# Substitutions in a nanobody against a Paenibacillus acyl carrier-related protein

The target was the peptide maturation system acyl carrier-related protein from Paenibacillus.

Target sequence: MDLDQVREEINEIVFDVMGMDKNKLKDENYFYEDLLGEAMQFSPRDLLVLFVHIEERLQIQIPEADILNGCFNSLDRIHSTVCRIIQEKRIKELV

Starting nanobody, numbered sequentially rather than by an antibody scheme: QVQLQESGGGLVQAGGSLRLSCAASGSTSGIMPMGWYRQAPGKQRELLASIDDGLNAIYADSVKDRFTISRDNAKNTVYLQINSLKPEDTAVYYCNSLVIVGPTSFLRYWGQGTQVTVSS

In silico complex, binder last:
């Protein structure tokens, strides 16, 4: 999966789960915002739902260490973590 | 600190059914989604179904016609009904739960797994 496709796929998941406007999800000003903050207004429950759908749709498992290290603080952090996991999985499959 | 105990696995002939159970104990307040995964020999663990405390379920496409997840919140127990079993369903089936431990932090707990073996 191309890195540009990762961001688009995560945005589709967020739209499907939360109903958040896709134009807002593409906006760089919201990409770095705290998901629990006033601009995004996710709840901790929303993050759990998002987490389950990300793992299901992308067929990945996000390590506990990444979650505890703030993977779900912002869309930027989710994107960076997912990209790393996908790249590591692709490298492992080429060996 | 959540402990998960699976039960209900075993040997079954193709076309048969099993009902898997997973009971959560310990610090069970704040358990939100519970779910089922499986891992066949030589394959990666895959999500089958997840159900939240409001009883909203999601399913992997590969099993949604044959598997049903359900949950008893009073017992902190999740169930997986697995019907029309095929030899390809042979795997260790794992229970999973997610618990919120901070505003953006949650932990994932796994059971020890229960073996399901489907003979042709």
């Amino acid at each position: 999966m191309d890195l540009d496709q990762v961001r688009e796929e995560i945005n589709e998941i967020v739209f499907d789960v939360m109903g958040m406007d896709k134009n807002k999800l593409k906006d760089e000003n919201y990409f770095y915002e705290d998901l629990l903050g006033e601009a995004m207004q996710f709840s901790p429950r929303d993050l759990l739902v998002l987490f389950v759908h990300i793992e299901e749709r992308l067929q990945i498992q996000i390590p506990e260490a990444d979650i505890l290290n703030g993977c779900f603080n912002s869309l930027d952090r989710i994107h960076s973590t997912v990209c790393r996991i996908i790249q590591e999985k692709r490298i492992k499959e080429l060996v | 600190q959540v402990q998960l105990q699976e039960s209900g696995g075993g040997l079954v002939q193709a076309g048969g059914s099993l009902r898997l159970s997973c009971a959560a104990s310990g610090s069970t307040s704040g358990i939100m989604p519970m779910g089922w995964y499986r891992q066949a020999p030589g394959k990666q663990r895959e999500l089958l179904a997840s159900i939240d405390d409001g009883l909203n379920a999601i399913y992997a496409d590969s099993v949604k016609d044959r598997f049903t997840i359900s949950r008893d919140n009073a017992k902190n127990t999740v169930y997986l009904q697995i019907n029309s079993l095929k030899p390809e369903d042979t795997a260790v089936y794992y229970c999973n739960s997610l618990v919120i431990v901070g505003p953006t932090s949650f932990l994932r707990y796994w059971g020890q797994g229960t073996q399901v073996t489907v003979s042709s």

All structures and binding outcomes were computed, not measured.

## P103F and L107F

In the binder's CDR3, Pro103 grazed target Leu36, Pro44 and Leu47, while Leu107 packed against target Glu64 and Leu68. Replacing both with phenylalanine weakened predicted binding, so the starting design remained the baseline. The variant could not be placed reliably on the target, and neither substitution could be singled out as the cause.

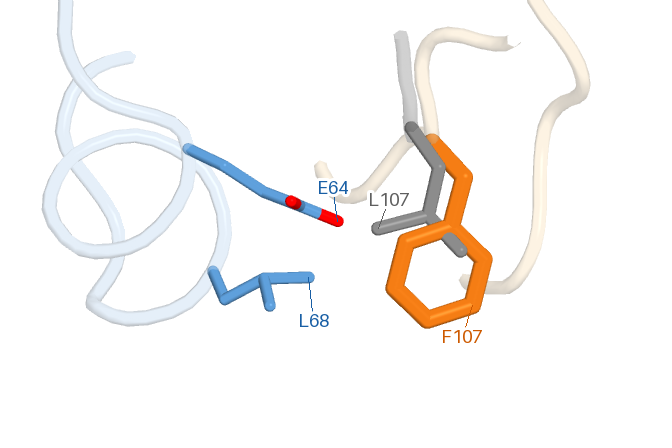
L107F beside target Glu64 and Leu68, with the old side chain in gray, the new one in orange and target residues in blue. These views use one predicted model apiece and draw its polar contacts as dashes; the description keeps to bonds found in a majority of the models.

## D52H and I58T

In CDR2, Asp52 had no consistent partner, while Ile58 lay against target Val52, His53 and Glu56. After D52H and I58T, the binder was expected to bind much as before. His52 brushed target His53, Thr58 hydrogen-bonded to target Glu56, and the binder's framework Arg45 lost its backbone hydrogen bond to target Gln61. Gains and losses may have cancelled.

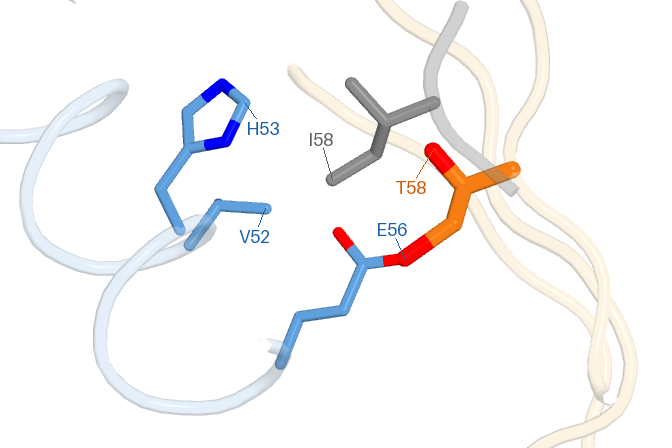
I58T with target Val52, His53 and Glu56.

## F106K

Phe106 of CDR3 sat among target Leu48, Phe51, Ile67 and Phe72. Carrying F106K, the binder was predicted to bind far worse than the baseline. No reliable binding arrangement emerged, probably because this hydrophobic pocket offered nothing to offset the cost of burying a charge.

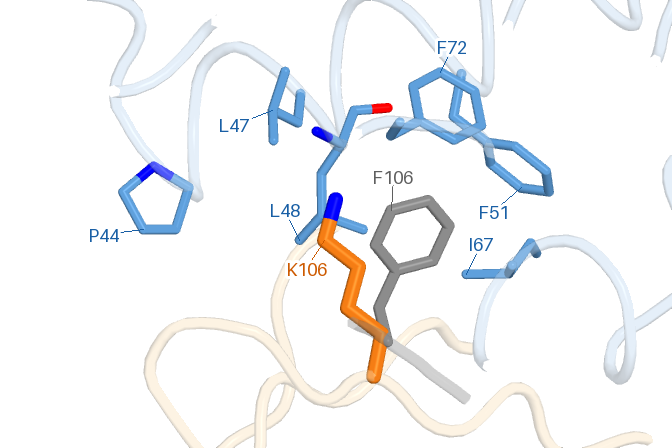
F106K overlaid on the earlier design's pose, with target Pro44, Leu47, Leu48, Phe51, Ile67 and Phe72.

## G54Q

Gly54 of CDR2 made only marginal contact with target Arg45. With G54Q, computed binding stayed roughly level. Gln54 packed against that arginine, but contact between two flexible side chains may have been worth little.

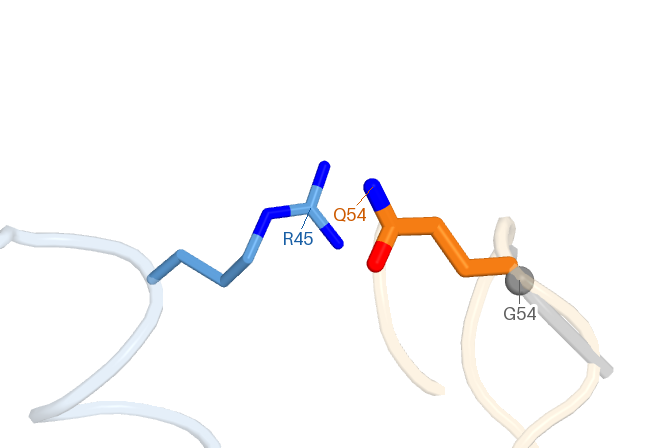
G54Q beside target Arg45.

## L107V

Binder Leu107 rested on target Glu64 and Leu68. With L107V in place, modelling suggested about the same binding. The shorter valine kept only the Glu64 contact, implying that reaching Leu68 was not essential.

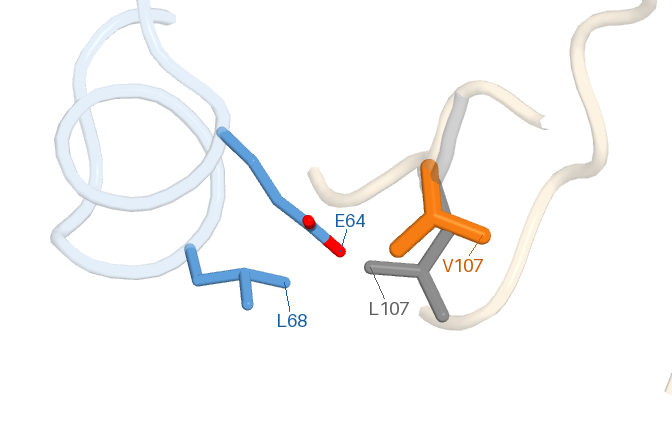
L107V with target Glu64 and Leu68.

## T104Y

Thr104 of CDR3 packed against target Leu36, Leu47 and Phe72 and hydrogen-bonded to target Asn73. Relative to the starting design, the T104Y variant was improved in predicted binding, and it became the baseline. Tyr104 lay against target Asp34, Leu36 and Asn73 and hydrogen-bonded to Asp34. Its ring probably supplied packing surface while holding the hydroxyl within reach of the carboxylate.

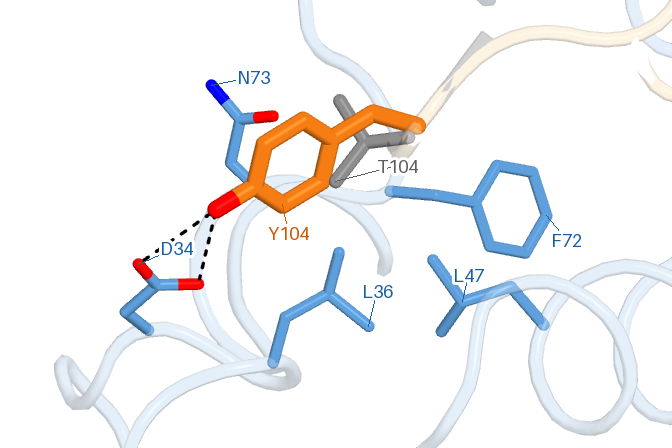
T104Y among target Asp34, Leu36, Leu47, Phe72 and Asn73.

## M32F

Met32 of CDR1 contacted target Arg45 and Leu48. M32F left predicted binding essentially unchanged and was not retained. Phe32 kept both contacts and also reached target Val49, an addition that brought no evident benefit.

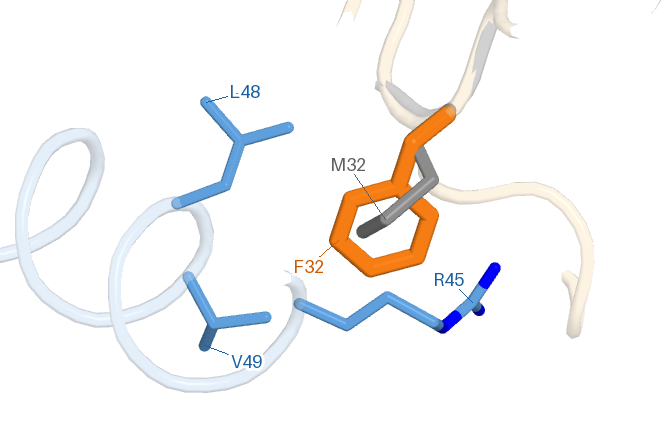
M32F with target Arg45, Leu48 and Val49.

## D53W

Asp53 of CDR2 formed a salt bridge with target Arg45. After D53W, the binder was expected to bind about as before. Trp53 only skimmed the arginine, while binder Ile100 gained packing against it. Either the salt bridge contributed little or the new packing compensated.

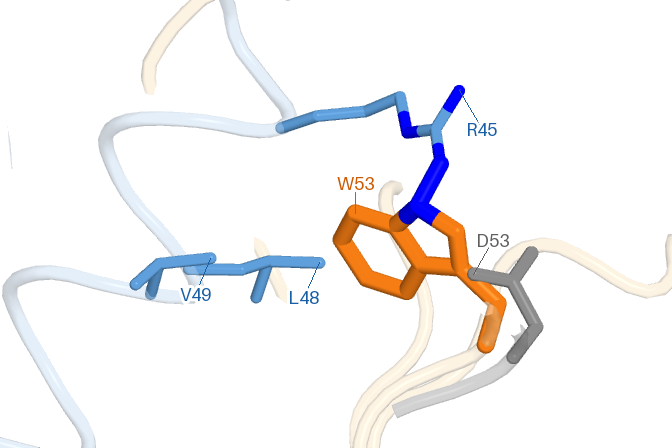
D53W with target Arg45, Leu48 and Val49.

## M32V

Binder Met32 lay against target Arg45 and Leu48. Carrying M32V, the binder was predicted to bind much like the baseline. Val32 kept both partners, binder Asp52 gained a salt bridge to target Arg45, and binder Ile100 traded target Leu48 for Arg45. Position 32 appeared to accept hydrophobic side chains of various sizes.

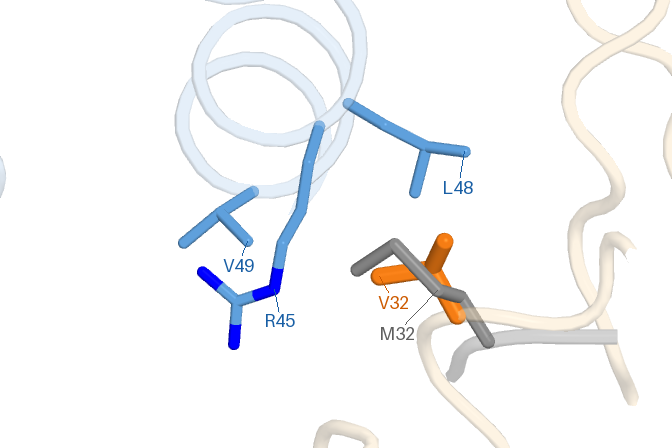
M32V with target Arg45, Leu48 and Val49.

## Y59I and Y104R

Tyr59 of CDR2 grazed target Glu56, while binder Tyr104 hydrogen-bonded to target Asp34 and packed against it, Leu36 and Asn73. With Y59I and Y104R, computed binding went down. Ile59 remained peripheral, whereas Arg104 formed a salt bridge with Asp34, hydrogen-bonded to Asn73 and packed against Leu36 and Asn73. These seemingly favorable contacts did not explain the decline, and this variant alone could not separate the substitutions.

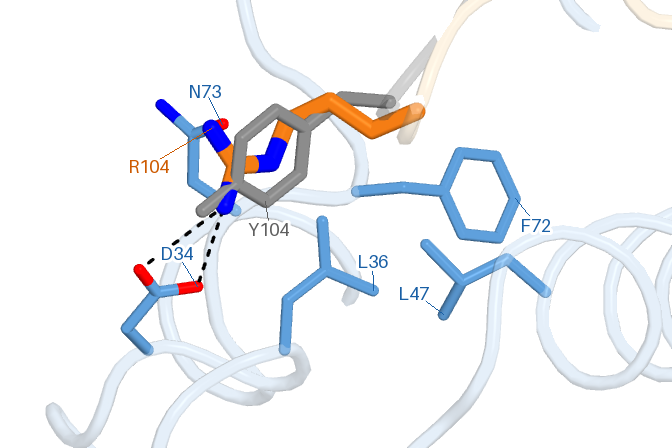
Y104R among target Asp34, Leu36, Leu47, Phe72 and Asn73.

## Y104F

Y104F removed the hydroxyl from binder Tyr104, the hydrogen-bonding partner of target Asp34. With this substitution in place, modelling suggested far poorer binding. Phe104 packed against target Asp34, Leu36, Phe72 and Asn73 without the hydrogen bond, and a new salt bridge from binder Asp52 to target Arg45 did not make up the loss. The hydroxyl thus seemed central to tyrosine's advantage, perhaps because a bare ring covered the carboxylate without offering it a polar partner.

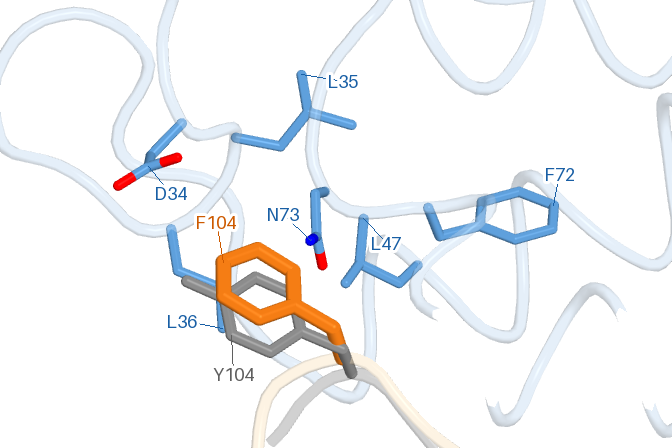
Y104F among target Asp34, Leu35, Leu36, Leu47, Phe72 and Asn73.

## Y59K

Binder Tyr59 scarcely reached target Glu56. Relative to the baseline, the Y59K variant was about unchanged in predicted binding. Despite its complementary charge, Lys59 also made only glancing contact, probably sitting too far out for a stable salt bridge.

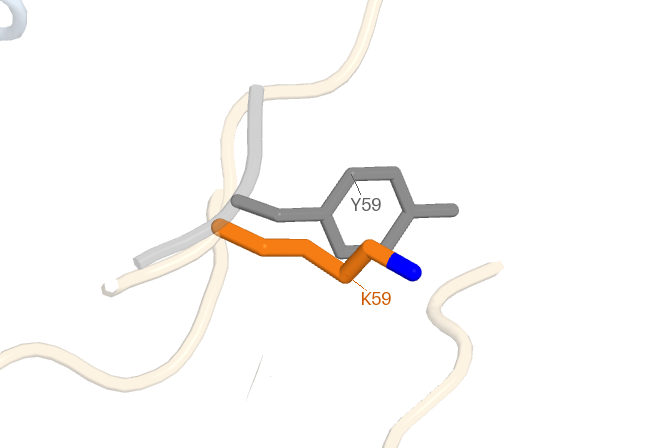
Y59K, with no target residue close enough to be drawn.

## G54Y and L98I

Binder Gly54 brushed target Arg45, and Leu98 of CDR3 packed against target Leu48 and Phe51. Together, G54Y and L98I left predicted binding about the same. Tyr54 rested on the arginine, and Ile98 preserved the leucine's contacts. As with G54Q, added packing from position 54 seemed to offer little, although opposing effects could not be excluded.

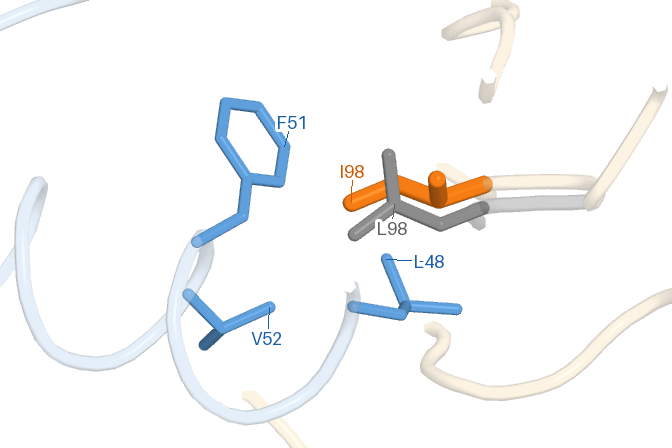
L98I with target Leu48, Phe51 and Val52.

## Y104R

This variant replaced only binder Tyr104, which contacted target Asp34, Leu36 and Asn73. After Y104R, the binder was expected to bind more loosely, so Y59I was not needed to explain the earlier decline. Arg104 again formed a salt bridge with Asp34 and a hydrogen bond to Asn73. A flexible, charged side chain may have cost more to immobilize and strip of water than tyrosine did.

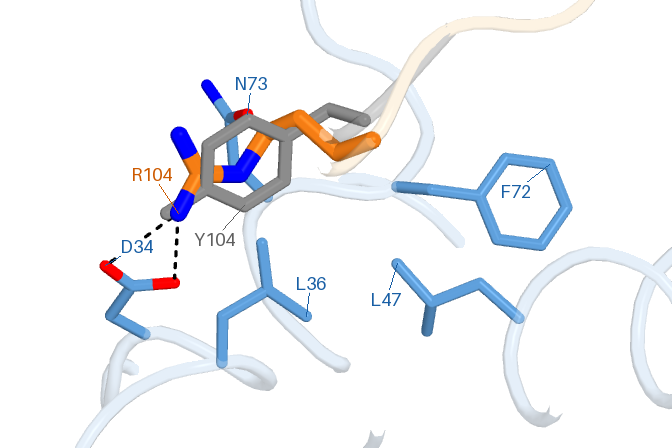
Y104R with target Asp34, Leu36, Leu47, Phe72 and Asn73.

## F106I

In the baseline, binder Phe106 contacted target Leu47, Leu48, Phe51, Ile67 and Phe72. Carrying F106I, the binder was predicted to bind far worse. Ile106 reached only Leu48 and Ile67, and binder Arg45 lost its backbone hydrogen bond to target Gln61. Hydrophobicity alone appeared insufficient, as the smaller side chain left the pocket's phenylalanines unengaged.

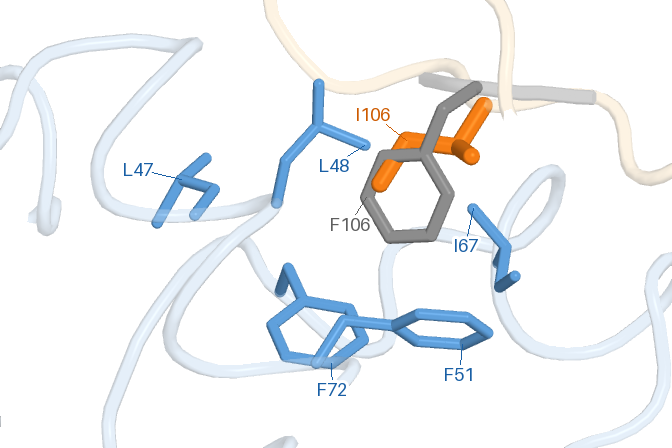
F106I among target Leu47, Leu48, Phe51, Ile67 and Phe72.

## Y59M

Binder Tyr59 lay at the margin of the interface, near target Glu56. With Y59M, computed binding held roughly steady. Met59 made similarly faint contact, consistent with a position that contributed little directly.

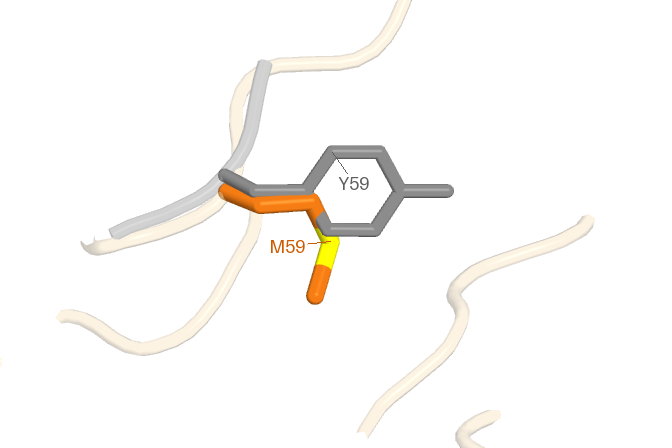
Y59M, with no target residue near enough to be shown.

## M32K and Y104G

Binder Met32 contacted target Arg45 and Leu48, and binder Tyr104 engaged target Asp34, Leu36 and Asn73. With M32K and Y104G in place, modelling suggested much weaker binding. The binder docked differently, with Lys32 against target Pro44 and a hydrogen bond joining the backbones of Gly104 and target Phe72. Losing the tyrosine was a plausible cause, but a positive charge introduced near target Arg45 could also have contributed.

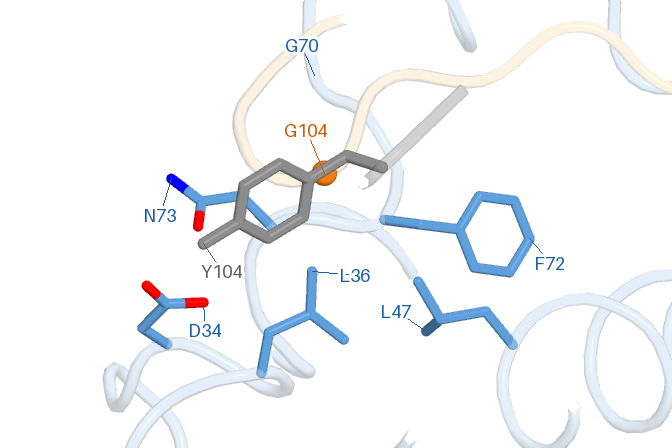
Y104G with target Asp34, Leu36, Leu47, Gly70, Phe72 and Asn73.

## P33Y

Pro33 of CDR1 rested on target Leu48 and Val52. Relative to the baseline, the P33Y variant was greatly improved in predicted binding, and the substitution was carried forward alongside T104Y. Tyr33 kept both contacts and added target Val49, while binder Ile100 gained packing against target Arg45. The larger ring probably covered this hydrophobic helix face more fully. Merely reaching Val49 was unlikely to be the whole reason, since Phe32 had done so without benefit.

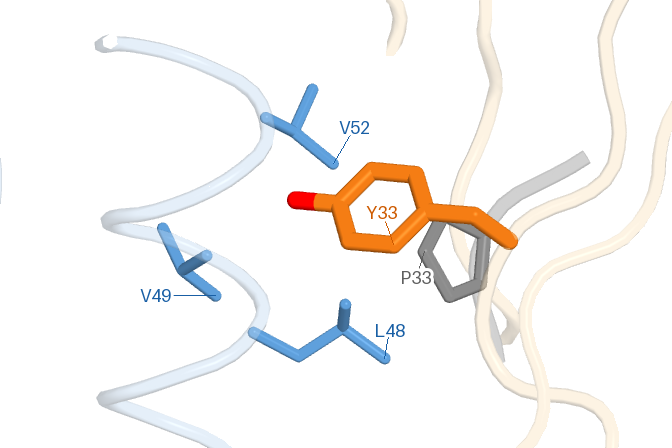
P33Y with target Leu48, Val49 and Val52.

## Y59D and F106W

Binder Tyr59 grazed target Glu56, and binder Phe106 occupied the pocket of target Leu47, Leu48, Phe51, Ile67 and Phe72. Y59D and F106W together strengthened predicted binding, and both entered the baseline. Asp59 remained marginal, Trp106 contacted the same pocket residues, and binder Ile100 lost its contact with target Pro44. Fuller occupation of the pocket by the indole ring was a plausible reason, given the neutral results of Y59K and Y59M, but neither new substitution was tested alone.

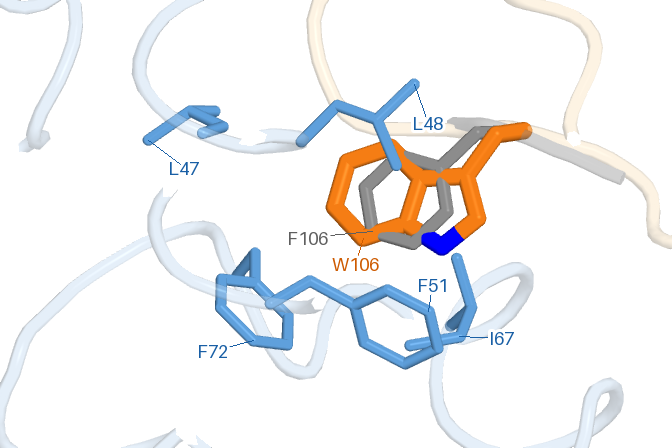
F106W among target Leu47, Leu48, Phe51, Ile67 and Phe72.

## The design carrying P33Y, Y59D, T104Y and F106W

The best design combined these four substitutions. Its interface was modelled with confidence, and it was predicted to bind far better than the starting nanobody.

Final sequence: QVQLQESGGGLVQAGGSLRLSCAASGSTSGIMYMGWYRQAPGKQRELLASIDDGLNAIDADSVKDRFTISRDNAKNTVYLQINSLKPEDTAVYYCNSLVIVGPYSWLRYWGQGTQVTVSS

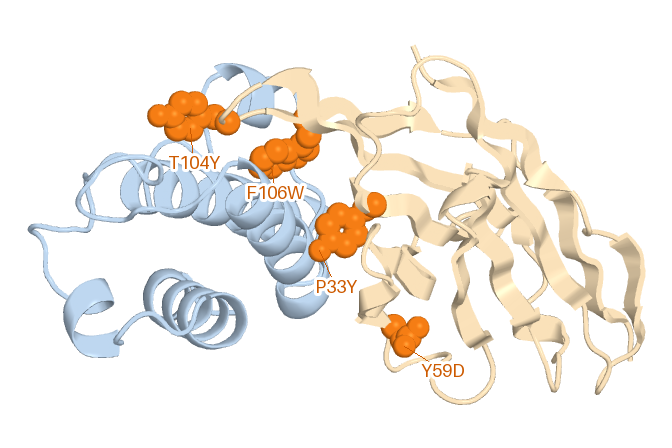
The whole final complex, with the target in pale blue, the binder in pale orange and side chains that differ from the start as orange spheres.

The predictions favored aromatic side chains at three binder positions. Position 33 benefited from tyrosine across the helix bearing target Leu48, Val49 and Val52. Position 104 did best with tyrosine, which combined packing with a hydrogen bond to target Asp34. Position 106 called for a large ring, phenylalanine or tryptophan, in the pocket formed by target Leu47, Leu48, Phe51, Ile67 and Phe72.

Around these, binder Met32, Leu98 and Ile100 packed against target Leu48, and binder Arg108 formed a salt bridge with target Glu55, although positions 100 and 108 were never varied. Binder positions 32, 52, 53, 54, 58, 59, 98 and 107 each tolerated some substitution, alone or in a pair, and extra contact with target Arg45 was no dependable source of gain. The predictions argued most clearly against lysine or the smaller, aliphatic isoleucine at position 106, and against exchanging Tyr104 for either arginine or a ring without the hydroxyl.